# Reshaping a nanobody against an HTH domain-containing protein

The target is an HTH domain-containing protein from Fulvitalea axinellae.

Target sequence: MNIVKYIERLEYMDSLIRRAATGTPESFAQKVGLSRSALMEYLKALKALGAPIEYDNYIKTYRYVKAGKMKLEFEFSEKDATVNEKKINEKMAVQ

Starting nanobody, numbered sequentially: EVQLVESGGGLVQAGGSLRLSCVASGITIEDFPLAWYRQPPGNERDWVATIFKSFTSYADSVKGRFTVSRDNAKNTLYLQMNSLEPEDTATYYCWDLQKKIWGQGTLVTVSS

Computed backbone of the complex, before any changes:
């Protein structure tokens, strides 16, 4: 299985939980392409990471009980890592 | 304004194929989960398939027969339906999870 697809599954799970649109455990598992037991493992892991997930029996959905979302992204400066090369070149020029 | 417009439905014989389209405006489909649902006559809407970035998923009843895809340049979601069965007869809707908005639907009738 592709790691990118695993990450995208988690992002989709977050989007469903945040919008209270997962459905029952069985429906949620199917939507995210997991067995019910694998879904429960994912939910346990998300809770261990701090996601305040609960199941609401009246509307039959998982939801976050605090406002928030999962955010997974890389951030990089537009500046090149070659800043060290400039420092090296400066030292050489002094010589 | 966000709009979803489905098309491509029609009458087809069992074993046949159809391709449904959902043209979106007011949103960028690449960034948000989109889904196909269907509503058989006299029944509730059932989830059929989802696409989000490269992730796709399908209801058990359509796995191996239906394929969801998208064309980001055309802002269009597709559902390729093969090996159609009479039980696939329904109005098909695209659904945007972000705005919780449905399209108007397109009717698919599969005759035996």
């Amino acid at each position: 299985m592709n790691i990118v697809k695993y990450i995208e599954r988690l992002e989709y799970m977050d989007s469903l939980i945040r919008r209270a649109a997962t459905g029952t455990p069985e429906s949620f598992a199917q939507k995210v392409g997991l067995s019910r037991s694998a879904l429960m493992e994912y939910l346990k892991a998300l809770k261990a990471l701090g996601a305040p997930i609960e199941y609401d029996n009246y509307i039959k959905t998982y939801r976050y009980v605090k406002a928030g979302k999962m955010k997974l992204e890389f951030e990089f400066s537009e500046k090149d890592a070659t800043v060290n090369e400039k420092k090296i070149n400066e030292k050489m020029a002094v010589q | 304004e966000v709009q979803l417009v489905e098309s491509g439905g029609g009458l087809v014989q069992a074993g046949g194929s159809l391709r449904l389209s959902c043209v979106a405006s007011g949103i960028t489909i690449e960034d948000f989960p989109l889904a196909w649902y269907r509503q058989p006559p006299g029944n509730e809407r059932d989830w059929v398939a989802t696409i989000f970035k490269s992730f796709t998923s399908y209801a058990d009843s359509v796995k191996g027969r239906f394929t969801v895809s998208r064309d980001n340049a055309k802002n269009t979601l597709y559902l390729q339906m093969n090996s159609l069965e009479p039980e696939d007869t329904a109005t098909y809707y695209c659904w945007d999870l972000q705005k919780k908005i449905w399209g108007q639907g397109t009717l698919v009738t599969v005759s035996s």

All structures and outcomes here come from computational prediction, and none has been measured.

## Around the target's Tyr12 and Glu11

What happens with glycine in place of the binder's Pro33, isoleucine in place of Thr50 and tyrosine in place of Ser57? Pro33 and Thr50 rest against target Tyr12, Thr50 also hydrogen-bonds to it, and Ser57 bonds to the backbone of target Lys31.

Prediction: This variant ranks far worse than its parent, the starting design. It has no reliable pose, and no single swap can be blamed.

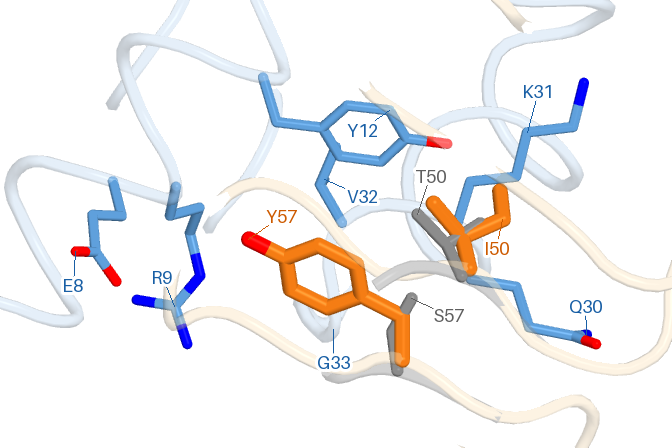
Tyr57 and Ile50 are overlaid on the parent's pose near target Tyr12 and Lys31, with old side chains gray, new ones orange and target residues blue. The close-ups each come from a single predicted structure, whose polar contacts are dashed; the description keeps to bonds found in a majority of the models.

What about isoleucine in place of Thr50, glutamate in place of Phe55 and phenylalanine in place of Leu97? Thr50 bonds to target Tyr12, Phe55 lies against target Arg9, Tyr12 and Val32, and Leu97 meets target Ser15, Leu16 and Arg19.

Prediction: A much weaker binder is expected. No clear binding mode emerges, though burying a charge at position 55 may contribute.

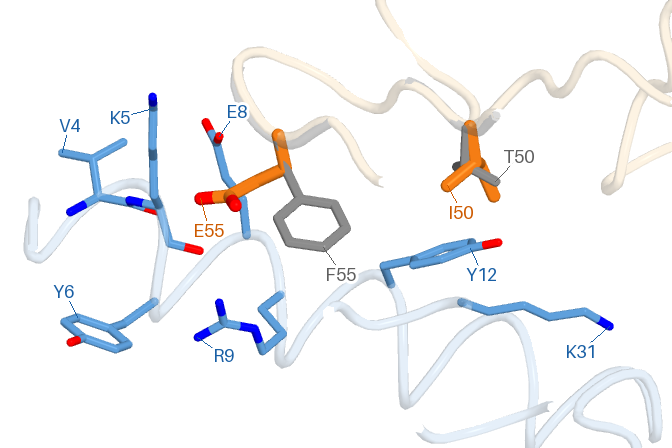
Glu55 and Ile50 are overlaid on the parent's pose near target Arg9 and Tyr12.

How does tyrosine in place of Phe52 fare? This ring in the binder's CDR2 loop touches target Glu11 and Tyr12.

Prediction: The variant ranks better and becomes the parent. Tyr52 sits against target Glu8 and Glu11 and hydrogen-bonds to Glu11, so its hydroxyl probably suits this acidic patch.

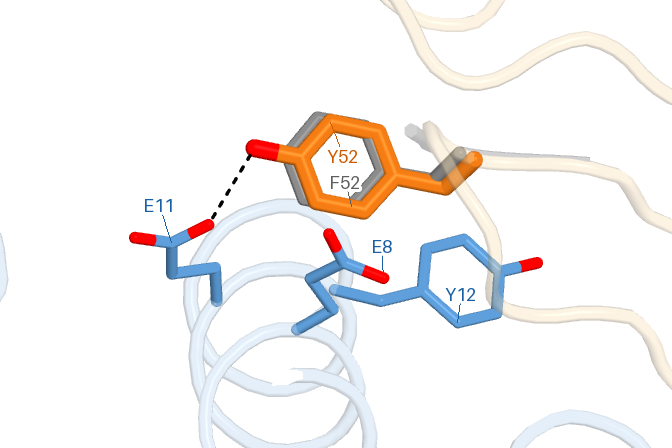
Tyrosine in place of Phe52 is shown with target Glu8, Glu11 and Tyr12.

Does alanine in place of Ser57 matter? The serine, also in CDR2, hydrogen-bonds to the backbone of target Lys31.

Prediction: The swap is expected to reduce affinity sharply. No dependable pose remains, suggesting that the missing hydroxyl is an important anchor.

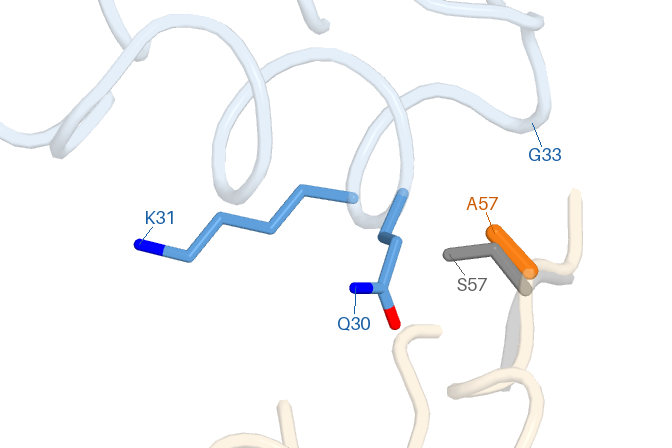
Alanine in place of Ser57 is shown with target Gln30, Lys31 and Gly33.

What follows from arginine in place of Phe55, whose ring contacts target Arg9, Tyr12 and Val32?

Prediction: Predicted affinity is far lower, and the binder's placement is uncertain. A flexible, positive side chain probably replaces the ring poorly, especially beside target Arg9.

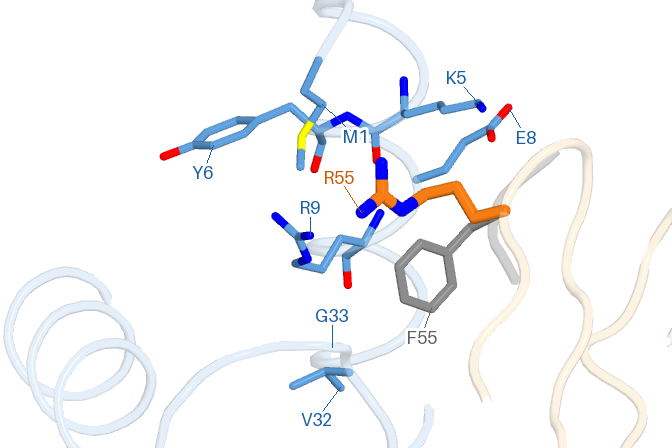
Arg55 is overlaid on the parent's pose near target Glu8, Arg9 and Val32.

## Toward the target's Ser15 and Arg19

What about methionine in place of Pro33, aspartate in place of Leu97 and glycine in place of Lys100? Pro33, in CDR1, touches target Tyr12. In CDR3, Leu97 meets target Ser15, Leu16 and Arg19, while Lys100 leans on that arginine and bonds to its backbone.

Prediction: Together the swaps are expected to enhance affinity, and all three carry forward. Met33 reaches target Glu11, Tyr12 and Ser15, Asp97 forms a salt bridge and a backbone hydrogen bond with target Arg19, and Gly100 makes no lasting contact. Broader packing and charge pairing may both help, but their shares cannot be separated.

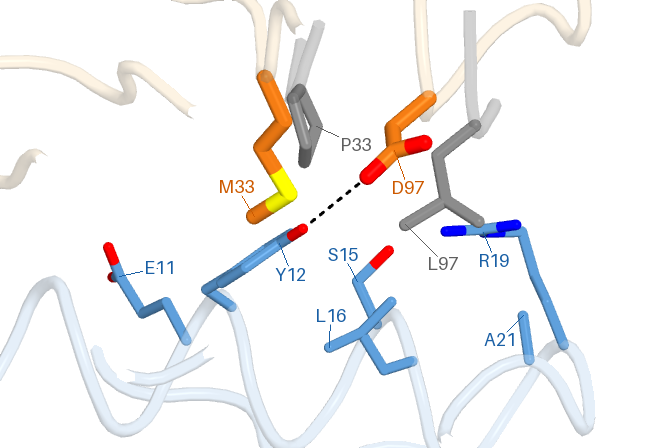
The new Asp97 and Met33 appear with target Tyr12, Ser15 and Arg19.

## Along the target's Gln30 to Gly33

How does the new parent respond to tyrosine in place of both Thr50 and Ser57, plus glutamate in place of Lys53? These residues contact target Tyr12, Lys31 and Glu8, respectively.

Prediction: The combination is predicted to be very damaging, with no trustworthy pose. The rings may crowd the interface, and Glu53 may repel target Glu8.

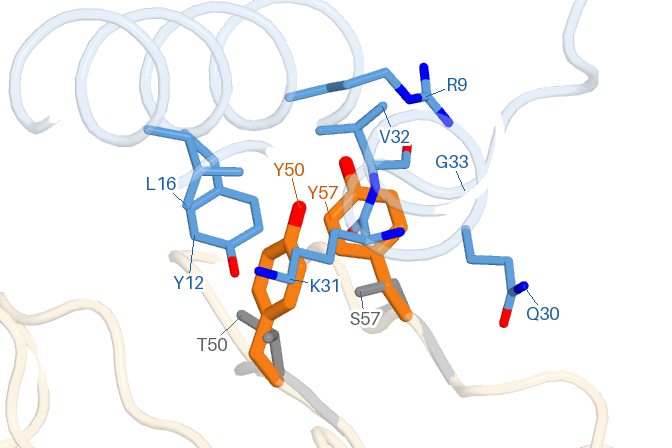
Tyr50 and Tyr57 are overlaid on the parent's pose near target Tyr12 and Lys31.

What does serine in place of Ala59 do? This CDR2 alanine only grazes target Gln30.

Prediction: The swap is predicted to be tolerated without gain, and the parent stays. Serine makes the same faint contact, so its hydroxyl seems to add little.

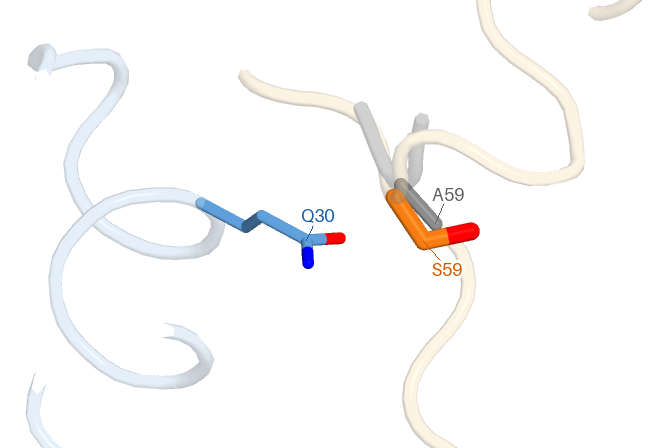
Serine in place of Ala59 is shown with target Gln30.

And glutamine in place of Ser57, the hydrogen-bond partner of the target's Lys31 backbone?

Prediction: This variant ranks worse. Gln57 rests against target Lys31 and Gly33 without that bond, and Asp97 loses its salt bridge to target Arg19. Glutamine is polar but may be too long to preserve the fit.

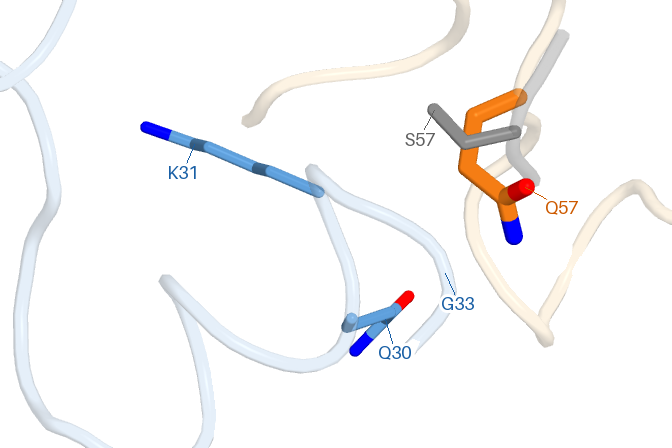
Glutamine in place of Ser57 is shown with target Lys31 and Gly33.

What comes of valine in place of Thr50, with alanine in place of both Lys53 and Ser57? Thr50 bonds to target Tyr12, Lys53 touches target Glu8, and Ser57 bonds to target Lys31.

Prediction: Predicted affinity is much lower. Val50 and Ala53 still touch their partners, Ala57 only skims the target, and Phe55 loses contact with target Tyr12. Removing two hydroxyls, and their hydrogen bonds, is a likely cause.

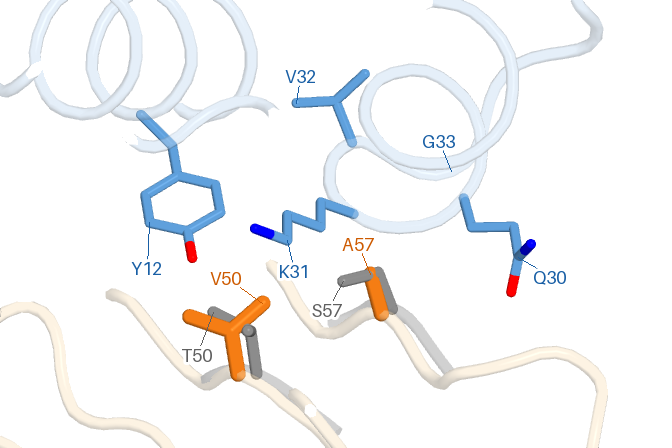
The new Ala57 and Val50 appear with target Tyr12 and Lys31.

What if aspartate in place of Thr28 accompanies serine in place of Ala59? Thr28, in CDR1, has no persistent target contact, and Ala59 just brushes target Gln30.

Prediction: The variant ranks about the same and is not kept. Neither position gains a contact, which may be why.

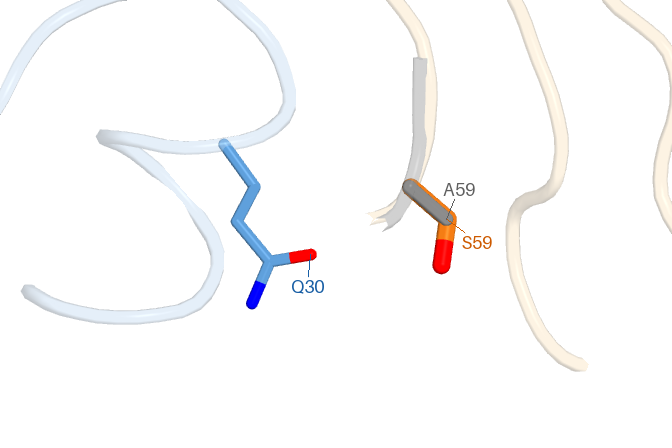
The new Ser59 appears beside target Gln30.

## The target's Glu8 to Tyr12 face and the interface rim

How about tryptophan in place of Thr50, serine in place of Tyr52 and glutamine in place of Ser54? The parent's residues hydrogen-bond to target Tyr12, Glu11 and Glu8, respectively.

Prediction: This is expected to be a far weaker binder, and it cannot be placed with confidence. Resizing three bonding residues probably spoils the fit against the helix.

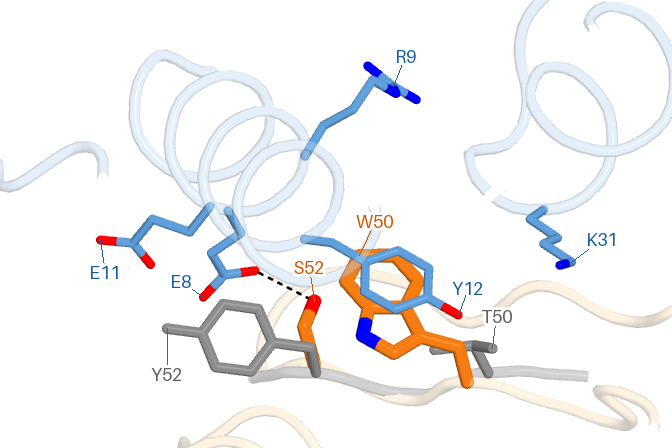
The new Trp50 and Ser52 appear with target Glu8, Glu11 and Tyr12.

What results from tyrosine in place of Thr50, glutamate in place of Ser54 and aspartate in place of Phe55? Thr50 and Phe55 both touch target Tyr12, while Ser54 touches target Lys5 and bonds to target Glu8.

Prediction: The variant ranks far worse and lacks a convincing pose. Added bulk at 50, the lost ring at 55 and negative charges near target Glu8 could each contribute.

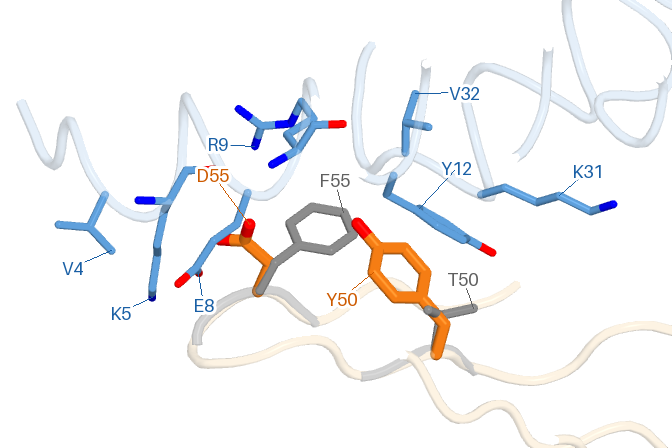
Asp55 and Tyr50 are overlaid on the parent's pose near target Glu8, Arg9 and Tyr12.

What about tryptophan in place of Tyr52, tyrosine in place of Phe55 and glutamate in place of Asp97? Tyr52 bonds to target Glu11, Phe55 meets target Arg9, Tyr12 and Val32, and Asp97 pairs with target Arg19.

Prediction: Predicted affinity is lower. Trp52 keeps the same contacts, Tyr55 bonds to the backbone of target Val32, and binder Tyr37 gains a bond to target Lys31. However, Glu97 forms no salt bridge and the packing against target Val32 goes, losses that may outweigh the new bonds.

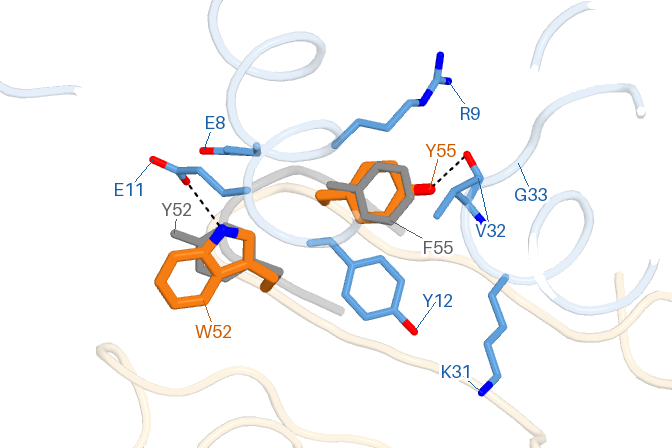
The new Tyr55 and Trp52 appear with target Glu11, Tyr12 and Val32.

What happens with proline in place of Met33 and phenylalanine in place of Tyr52, both starting residues? Met33 spans target Glu11, Tyr12 and Ser15, and Tyr52 bonds to that glutamate.

Prediction: The pair is expected to reduce affinity. Pro33 touches only target Tyr12, and Phe52 keeps the packing without the hydrogen bond. Either loss could matter.

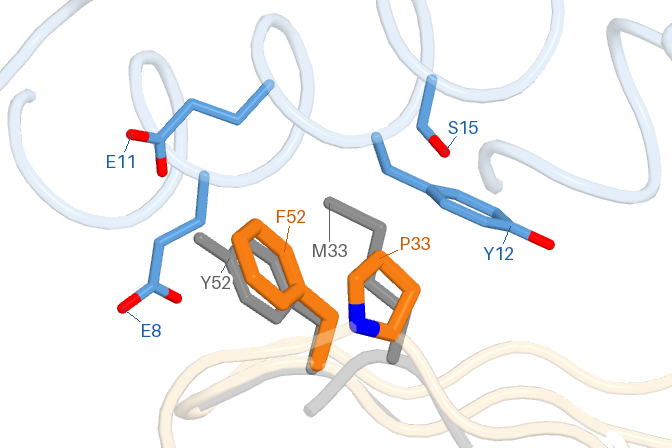
The restored Phe52 and Pro33 appear with target Glu11, Tyr12 and Ser15.

How do glutamate in place of Phe32 and serine in place of Ala59 fare? Phe32, in CDR1, makes no sustained target contact, and Ala59 grazes target Gln30.

Prediction: The pair is predicted to be advantageous, and both are kept. Ser59 alone makes little difference in this parent, which points to Glu32, by itself or with the serine. Neither gains a contact, so the contacts do not explain the result.

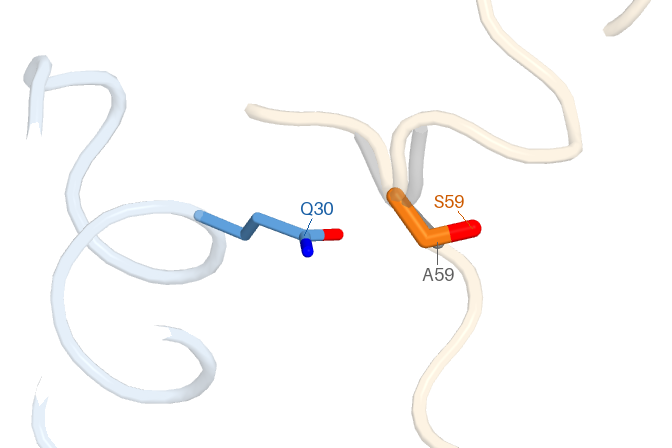
Serine in place of Ala59 appears near target Gln30.

## The whole interface

This last variant is the best overall, carrying Glu32, Met33, Tyr52, Ser59, Asp97 and Gly100. It ranks far better than the start, with moderate confidence in its modelled interface.

Final sequence: EVQLVESGGGLVQAGGSLRLSCVASGITIEDEMLAWYRQPPGNERDWVATIYKSFTSYSDSVKGRFTVSRDNAKNTLYLQMNSLEPEDTATYYCWDDQKGIWGQGTLVTVSS

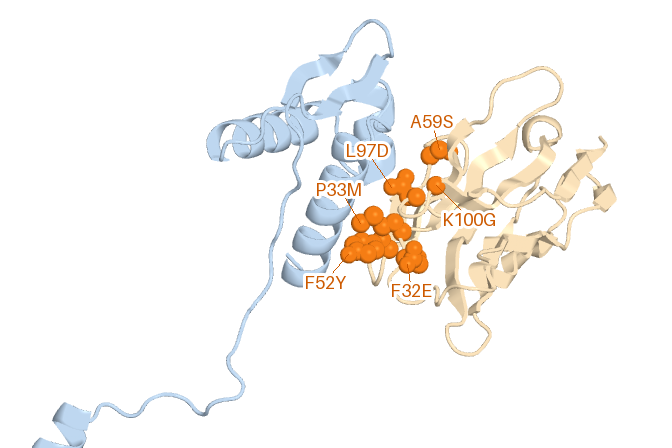
The final complex shows the target in pale blue, the binder in pale orange and side chains that differ from the start as orange spheres.

The predictions favor a binder anchored by CDR2. Small hydroxyl side chains at 50, 54 and 57 bond to the target's Tyr12, Glu8 and Lys31 backbone, with the clearest evidence for Ser57. Position 55 suits a nonpolar ring, and 52 a ring that can donate a hydrogen bond to target Glu11. Framework Trp47 and Asp60 add contacts around target Gln30. Methionine at 33 along the helix and aspartate at 97 facing target Arg19 are favored as a set with Gly100.

The predictions argue against charge at 55, against lengthening Ser57 or removing its hydroxyl and, from combined swaps only, against bulky residues at 50.